# An antibody meets a BsuPI domain

A phenylalanine sits on a strand of our target, the only aromatic residue in a site made largely of valines, prolines, serines and acidic side chains. The target is an intracellular proteinase inhibitor BsuPI domain-containing protein from Haloferacales, and the binder is an antibody Fv.

Here is the target: MLTSTLSVAPVDEGFEFSLTVRNDDDEPVELSFRSGQRVDFVVERVDDADGTGDGQEVWRYSDGRLFTQALGRETLEPGESLSYGAIWEDPPAGEYEVRGVLTAENVDAEASMVVSVPPV

And here is our first working design: VH: QVQLVQSGAEVKKPGASVKVSCKASGYTFTNEGIHWVRQAPGQGLEWMGYINLLDGETKYAQNFQDRVTMTRDTSISTAYMELSRLRSDDTAVYYCARGPNNPLLGHGLSYWGQGTTVTVSS VL: DIVMSQSPSSLSASVGDRVTITCKSSQSLTLEKYKGTALAWYQQKPGKSPKLLIYWASNLKSGVPDRFSGSGSGTDFTLTISSLQPEDFATYYCQQYKDGITFGQGTKLEIK

Structure prediction before any mutation:
Amino acid sequence: MLTSTLSVAPVDEGFEFSLTVRNDDDEPVELSFRSGQRVDFVVERVDDADGTGDGQEVWRYSDGRLFTQALGRETLEPGESLSYGAIWEDPPAGEYEVRGVLTAENVDAEASMVVSVPPV
Amino acid sequence: QVQLVQSGAEVKKPGASVKVSCKASGYTFTNEGIHWVRQAPGQGLEWMGYINLLDGETKYAQNFQDRVTMTRDTSISTAYMELSRLRSDDTAVYYCARGPNNPLLGHGLSYWGQGTTVTVSS
Amino acid sequence: DIVMSQSPSSLSASVGDRVTITCKSSQSLTLEKYKGTALAWYQQKPGKSPKLLIYWASNLKSGVPDRFSGSGSGTDFTLTISSLQPEDFATYYCQQYKDGITFGQGTKLEIK
């Protein structure tokens, strides 16, 4: 069973997202990938009260990026973690939901959080 | 709708421990914390610490570091705060509140439980 | 620890009055990266849980009446109620969230 954790940290360029996936089972987990892509991050606009805004996607890590077509496998031993990150540069002020998704085809591993970008 | 429901009032003697529960209802447990804030009679708000509901990481205010333990049971969406070696000046209303683990989540403590009165008397 | 000081400790006012409450922090609340100001304001009525009014120093929480406003930066902050209503008589707290959490001692607003 995989545990996914999403974190957000400010950096000089904007906000750095990190998705961490840990194998909390006592058996190894094999991850299968159809390309060089390991993660995606999706940011959608929400209102601040309950996250029920229009859900308009405002940023996606994979937009405009090229990935190798090489198939990939990773084995995640019991208690082992993998982490993947990206930077959302110059985010506009507002309220958002951020979703991090592992792109492995054979498991579902994702996490989400609400983020408030301050006015400057 | 996020709602936090706390356990009922407690009366304790000095030296005992108290464990207050906070049951969350609503959707999202993924990146939020439960914060504990107390308020002595006629006094202001005092932050005690938080627990990250997903991974169980805790941070305690320095004044409570050696006496407080915060835990959670994700299967029933419940957080706990245990305060040991109670003194009469621990008499207060204890609130749980849902808020971010990271200041950049920025909403402050948006959802509060109803409070649990703990009375410590000789 | 960042210490928060509120002023005044209490005040009396009439319905319709303009009220200001001040809050000072012992350190700047401007975040080192990305420059937001980590200050919130809460309202608490007797026997009730606190209610978040303002975050990021000046952003109104959804559902809060626009007669409430927050201002300030660095170490000096103000909560303003432009025209008091009967339901505004309460205790108000400022709170920093830059490094841990600390609250101001509160300001009790009473009806004159």

Numbering runs sequentially along each chain, so that phenylalanine is target Phe15, and antibody residues are labelled heavy or light. All the structures and outcomes we discuss are computed, so take them as plausible forecasts that no experiment has checked.

## Heavy Leu105Pro

We begin with heavy Leu105Pro, in CDR-H3, which ranks far worse than the working design. The leucine rests against target Met113, while the variant cannot be placed reliably. Proline shortens the hydrophobic reach, restricts the backbone and removes its amide hydrogen, any of which could matter beside a target strand.

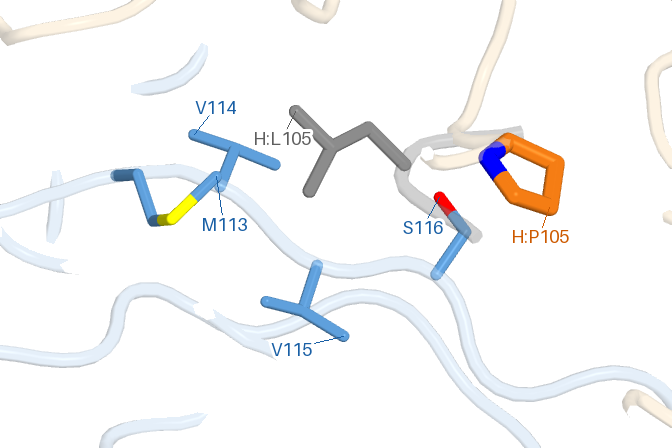
Heavy Leu105Pro, with the old side chain gray, the new one orange, and target Met113, Val114, Val115 and Ser116 blue. Here and below, any dashes link polar atoms that lie close in one sampled model; the discussion ignores those that don't recur across predictions.

## Heavy Thr30Ile and light Tyr55Gln

Pair heavy Thr30Ile with light Tyr55Gln, and the variant underperforms in silico. Its placement is uncertain. The CDR-H1 threonine only grazes target Ser112, but the framework tyrosine hydrogen-bonds to target Glu95. A shorter glutamine may miss that carboxylate, though we cannot separate the two substitutions.

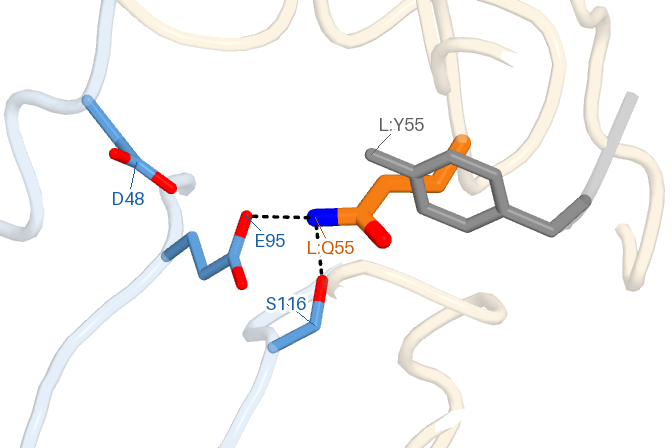
Light Tyr55Gln beside target Asp48, Glu95 and Ser116.

## Heavy Leu54Val and light Ser62Ala

With heavy Leu54Val and light Ser62Ala, the ranking is essentially unchanged. In CDR-H2, the smaller valine nearly loses touch with target Thr5, while in CDR-L2 the alanine settles closer to target Asp48. Elsewhere, heavy Leu105 gains contact with target Val8, and heavy His107 loses its hydrogen bond to target Glu95. Gains and losses may cancel, and we keep neither substitution.

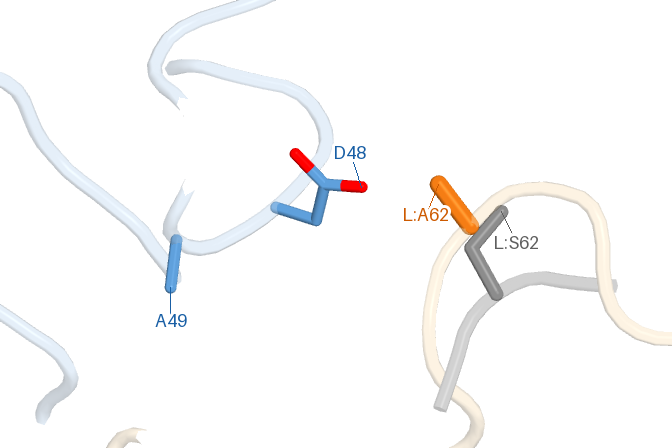
Light Ser62Ala near target Asp48 and Ala49.

## Light Trp56Asn

Light Trp56Asn underperforms badly in silico. This CDR-L2 tryptophan does double duty, hydrogen-bonding to target Ser116 and lying against target Pro118. Asparagine probably lacks both the reach and the broad face that suits a proline ring, and no dependable complex emerges.

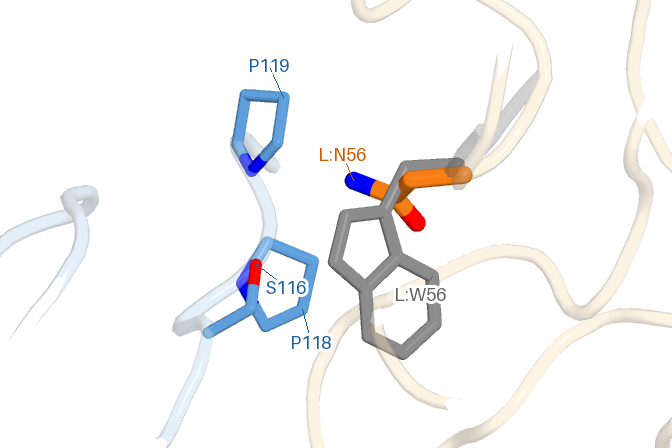
Light Trp56Asn, overlaid on the working design's pose, with target Ser116, Pro118 and Pro119.

## Heavy Asn31Trp and heavy Leu104Tyr

Now take heavy Asn31Trp with heavy Leu104Tyr, a combination that ranks far worse. The CDR-H1 asparagine hydrogen-bonds to the backbone of target Ser112 and touches target Met113, while the CDR-H3 leucine meets target Phe15. Either larger ring might crowd the interface, but the variant's geometry is too uncertain to tell.

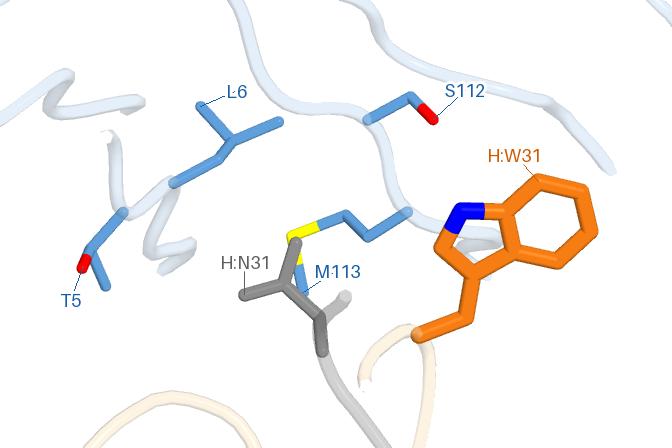
Heavy Asn31Trp, superimposed on the working design's pose, with target Thr5, Leu6, Ser112 and Met113.

## Light Gly36Tyr and light Lys61Arg

Light Gly36Tyr and light Lys61Arg together rank much worse. The CDR-L1 glycine just brushes target Pro118, as the CDR-L2 lysine does target Asp48, and the variant finds no convincing fit. Such faint contacts explain little, although there may be no room for a ring at the glycine.

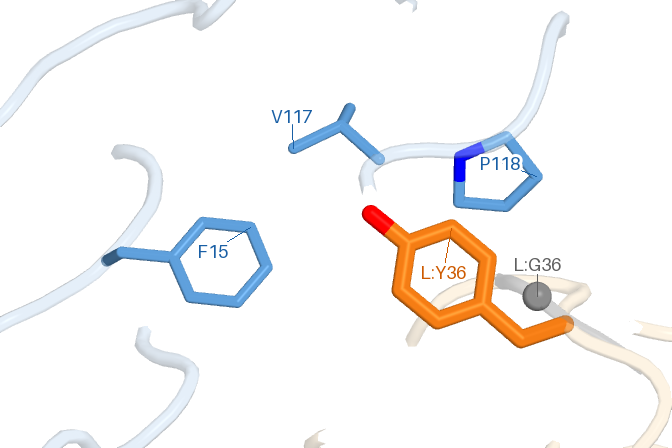
Light Gly36Tyr with target Phe15, Val117 and Pro118.

## Light Asn59Phe

Light Asn59Phe, in CDR-L2, outperforms the working design in silico. Both side chains lie against target Pro119, so the partner stays the same. A nonpolar surface plausibly suits the proline ring better than an amide does. We carry the phenylalanine forward.

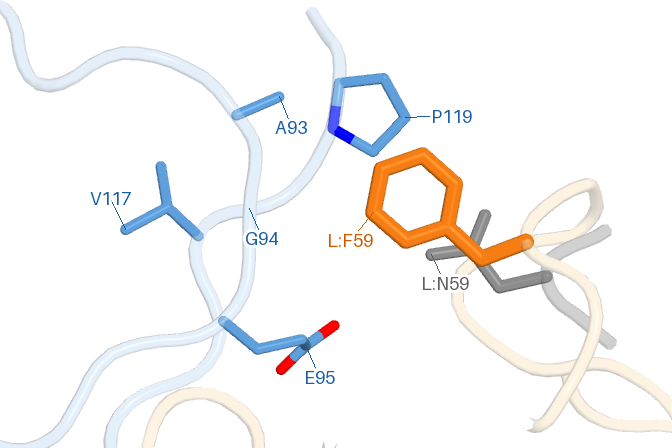
Light Asn59Phe near target Glu95, Val117 and Pro119.

## Heavy Gly106Ser

Make heavy Gly106Ser, and the design ranks worse. The glycine has only a glancing contact with target Ser116, and the variant's position is unresolved. Contacts offer no clear explanation; perhaps this part of CDR-H3 needs glycine's backbone freedom.

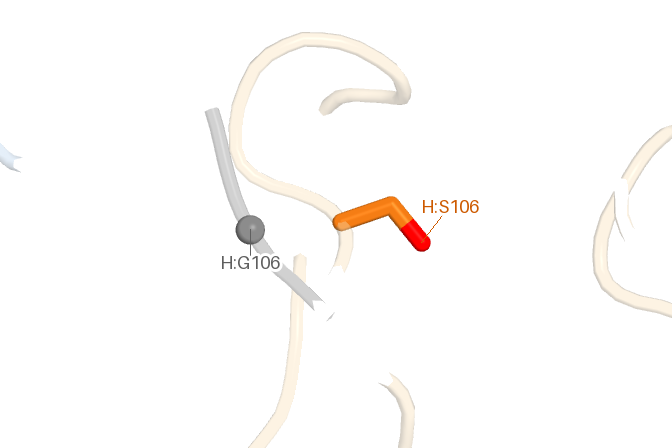
Heavy Gly106Ser, with no target residue near enough to draw.

## Heavy Leu105Arg and light Lys61Arg

Heavy Leu105Arg plus light Lys61Arg underperforms in silico by a wide margin. In the current working design, the leucine nestles against target Val8 and Met113, and the lysine forms a salt bridge with target Asp48. The variant has no trustworthy arrangement. Burying a charge in a greasy patch is a likely cost, but light Lys61Arg appears in both this and an earlier poor variant, so it may contribute.

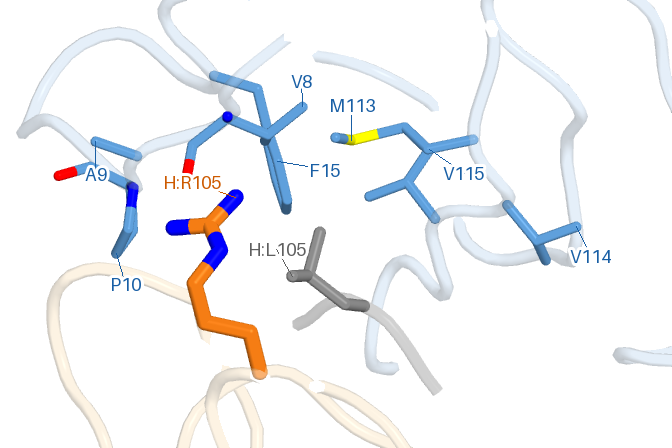
Heavy Leu105Arg, laid onto the working design's pose, among target Val8, Phe15, Met113 and Val115.

## Heavy Glu32Tyr

Heavy Glu32Tyr, in CDR-H1, ranks far better. The glutamate merely skims target Ala49 and Val114, whereas the tyrosine sits against that valine. Next door, heavy Asn31 gains hydrogen bonds to target Glu97 and Ser112, plus a backbone-to-backbone bond with target Val114, although heavy His107 loses contact with target Ala49. The ring seems to seat the loop along the strand, and removing a negative charge near an acidic surface may also help. The tyrosine joins the working design.

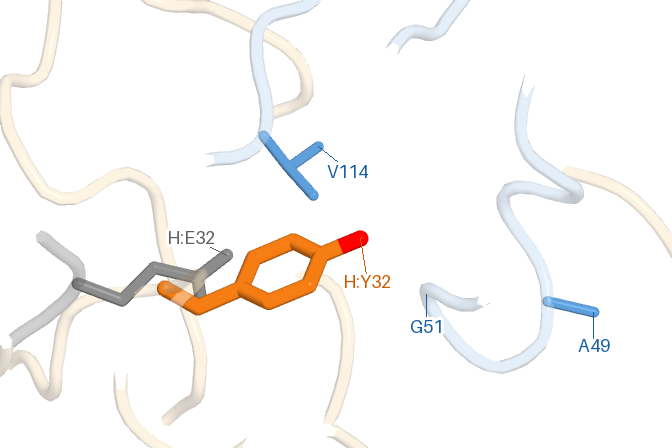
Heavy Glu32Tyr with target Ala49, Gly51 and Val114.

## Heavy Leu54Ile and heavy Leu105Asp

Combining heavy Leu54Ile with heavy Leu105Asp gives a variant that ranks far worse. Heavy Leu54 now contacts target Thr5, Leu6 and Ala111, but isoleucine holds no consistent contact. Heavy Leu105 touches target Val8 and Val115 and pairs its backbone with that of target Ser116; aspartate only grazes target Met113 and Val114. Meanwhile, heavy Asn101 leaves target Met113, and light Tyr34 trades target Val117 for Pro10. A carboxylate probably fits poorly among valines, though either substitution could be costly.

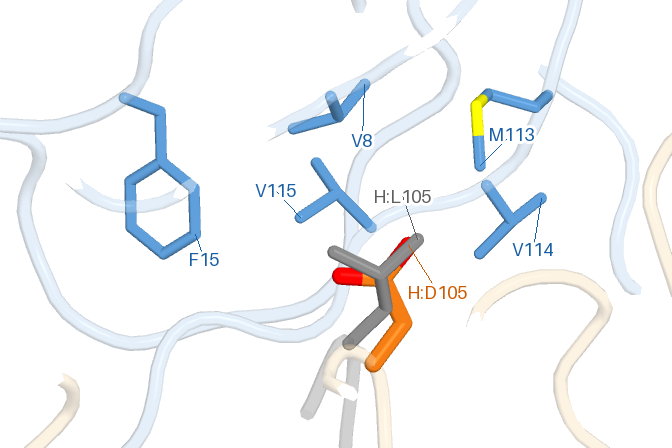
Heavy Leu105Asp among target Val8, Phe15, Met113, Val114 and Val115.

## Heavy Tyr27Trp and heavy Leu105Asp

When heavy Tyr27Trp accompanies heavy Leu105Asp, the variant again underperforms severely in silico. The CDR-H1 tyrosine scarcely reaches target Asp50, and the new complex is too uncertain to read. The shared aspartate, replacing a well-seated leucine, is the natural suspect, although we never see it alone.

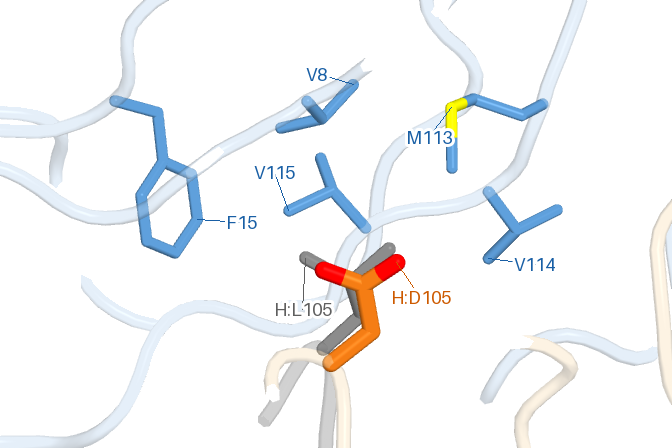
Heavy Leu105Asp in this pairing, with target Val8, Phe15 and Met113 through Val115.

## Heavy Asn31His and light Phe59Val

Heavy Asn31His with light Phe59Val ranks better. Histidine keeps the hydrogen bond to target Ser112, the contact with target Met113 and the backbone pairing with target Val114, and it leans against target Glu97 where asparagine makes a hydrogen bond. The valine fits against target Pro119, which the phenylalanine by now hardly reaches. Heavy Asn101 loses its contact with target Met113. A closer fit at either position could explain the gain, and we keep both substitutions.

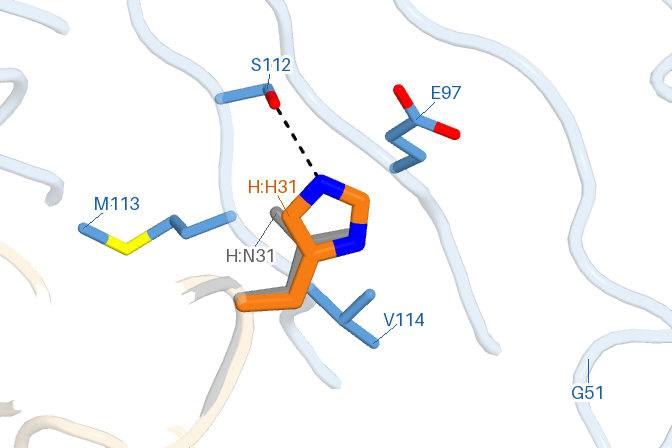
Heavy Asn31His beside target Glu97, Ser112, Met113 and Val114.

## Heavy Tyr32Ile and heavy Leu105Ile

Introduce heavy Tyr32Ile and heavy Leu105Ile, and the design ranks much worse. Heavy Ile105 preserves the leucine's contacts with target Val8, Val115 and Ser116. Heavy Ile32, however, loses hold of target Val114, while heavy His31 gives up its backbone bond to that valine and its packing against target Glu97 and Ser112. That pattern points toward the missing tyrosine without proving the other substitution harmless.

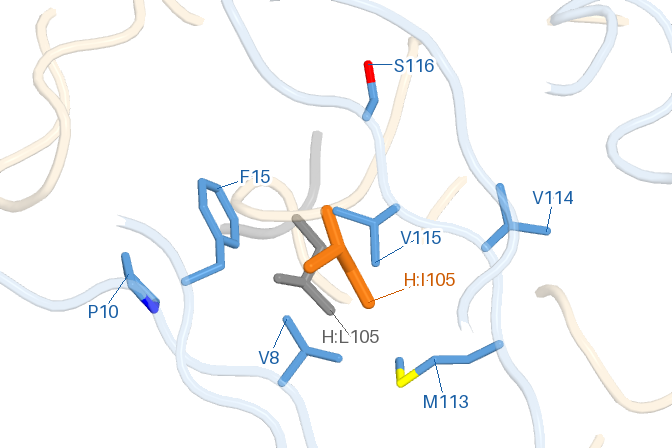
Heavy Leu105Ile with target Val8, Pro10, Phe15, Val115 and Ser116.

## Light Tyr34Ile and light Ser62Thr

Light Tyr34Ile with light Ser62Thr outperforms the working design in silico. In CDR-L1, isoleucine covers target Pro10, Phe15 and Pro118, as tyrosine does. Where serine only brushes target Asp48 and Ala49, threonine hydrogen-bonds to the aspartate through both side chain and backbone. Light Tyr55 and light Lys61 also close in on that residue, the lysine bonding to its backbone. This network may be the source of the gain, though the substitutions arrive together. Both stay.

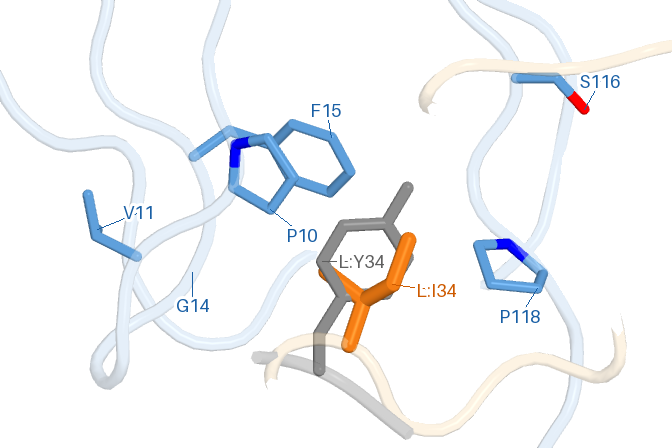
Light Tyr34Ile near target Pro10, Val11, Phe15 and Pro118.

## What this target wants

The best design overall carries heavy Asn31His and Glu32Tyr with light Tyr34Ile, Asn59Val and Ser62Thr. It ranks far better than the start, and its interface is predicted with confidence.

Here is its sequence: VH: QVQLVQSGAEVKKPGASVKVSCKASGYTFTHYGIHWVRQAPGQGLEWMGYINLLDGETKYAQNFQDRVTMTRDTSISTAYMELSRLRSDDTAVYYCARGPNNPLLGHGLSYWGQGTTVTVSS VL: DIVMSQSPSSLSASVGDRVTITCKSSQSLTLEKIKGTALAWYQQKPGKSPKLLIYWASVLKTGVPDRFSGSGSGTDFTLTISSLQPEDFATYYCQQYKDGITFGQGTKLEIK

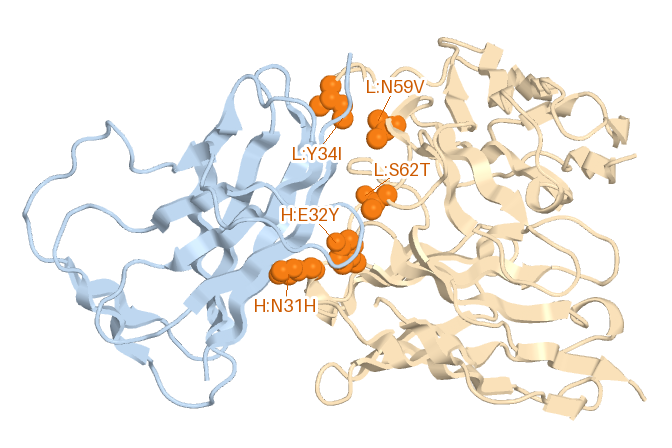
The whole final complex, with the target pale blue, the binder pale orange and side chains that differ from the start as orange spheres.

So what do the predictions favor? First, they favor backbone pairing along a target strand, with heavy His31 meeting target Val114 and heavy Leu105 meeting target Ser116. Heavy position 31 suits a modest hydrogen-bonding side chain, supported by tyrosine at heavy 32. Heavy 105 suits leucine, tucked among target Val8, Pro10, Phe15 and Val115.

Second, they favor nonpolar cover for the target's prolines, from light Ile34, Trp56 and Val59, with the tryptophan also bonding to target Ser116. Third, they favor hydrogen-bond donors facing the acids: light Tyr55, Lys61 and Thr62 surround target Asp48, and the tyrosine also reaches target Glu95.

The predictions argue against proline at heavy 105, serine in place of heavy Gly106 and shrinking light Trp56 to asparagine. More tentatively, since the evidence comes from paired substitutions, they discourage charge at heavy 105, bulkier rings at heavy 31, heavy 104 or light 36, and giving up the tyrosines at heavy 32 and light 55.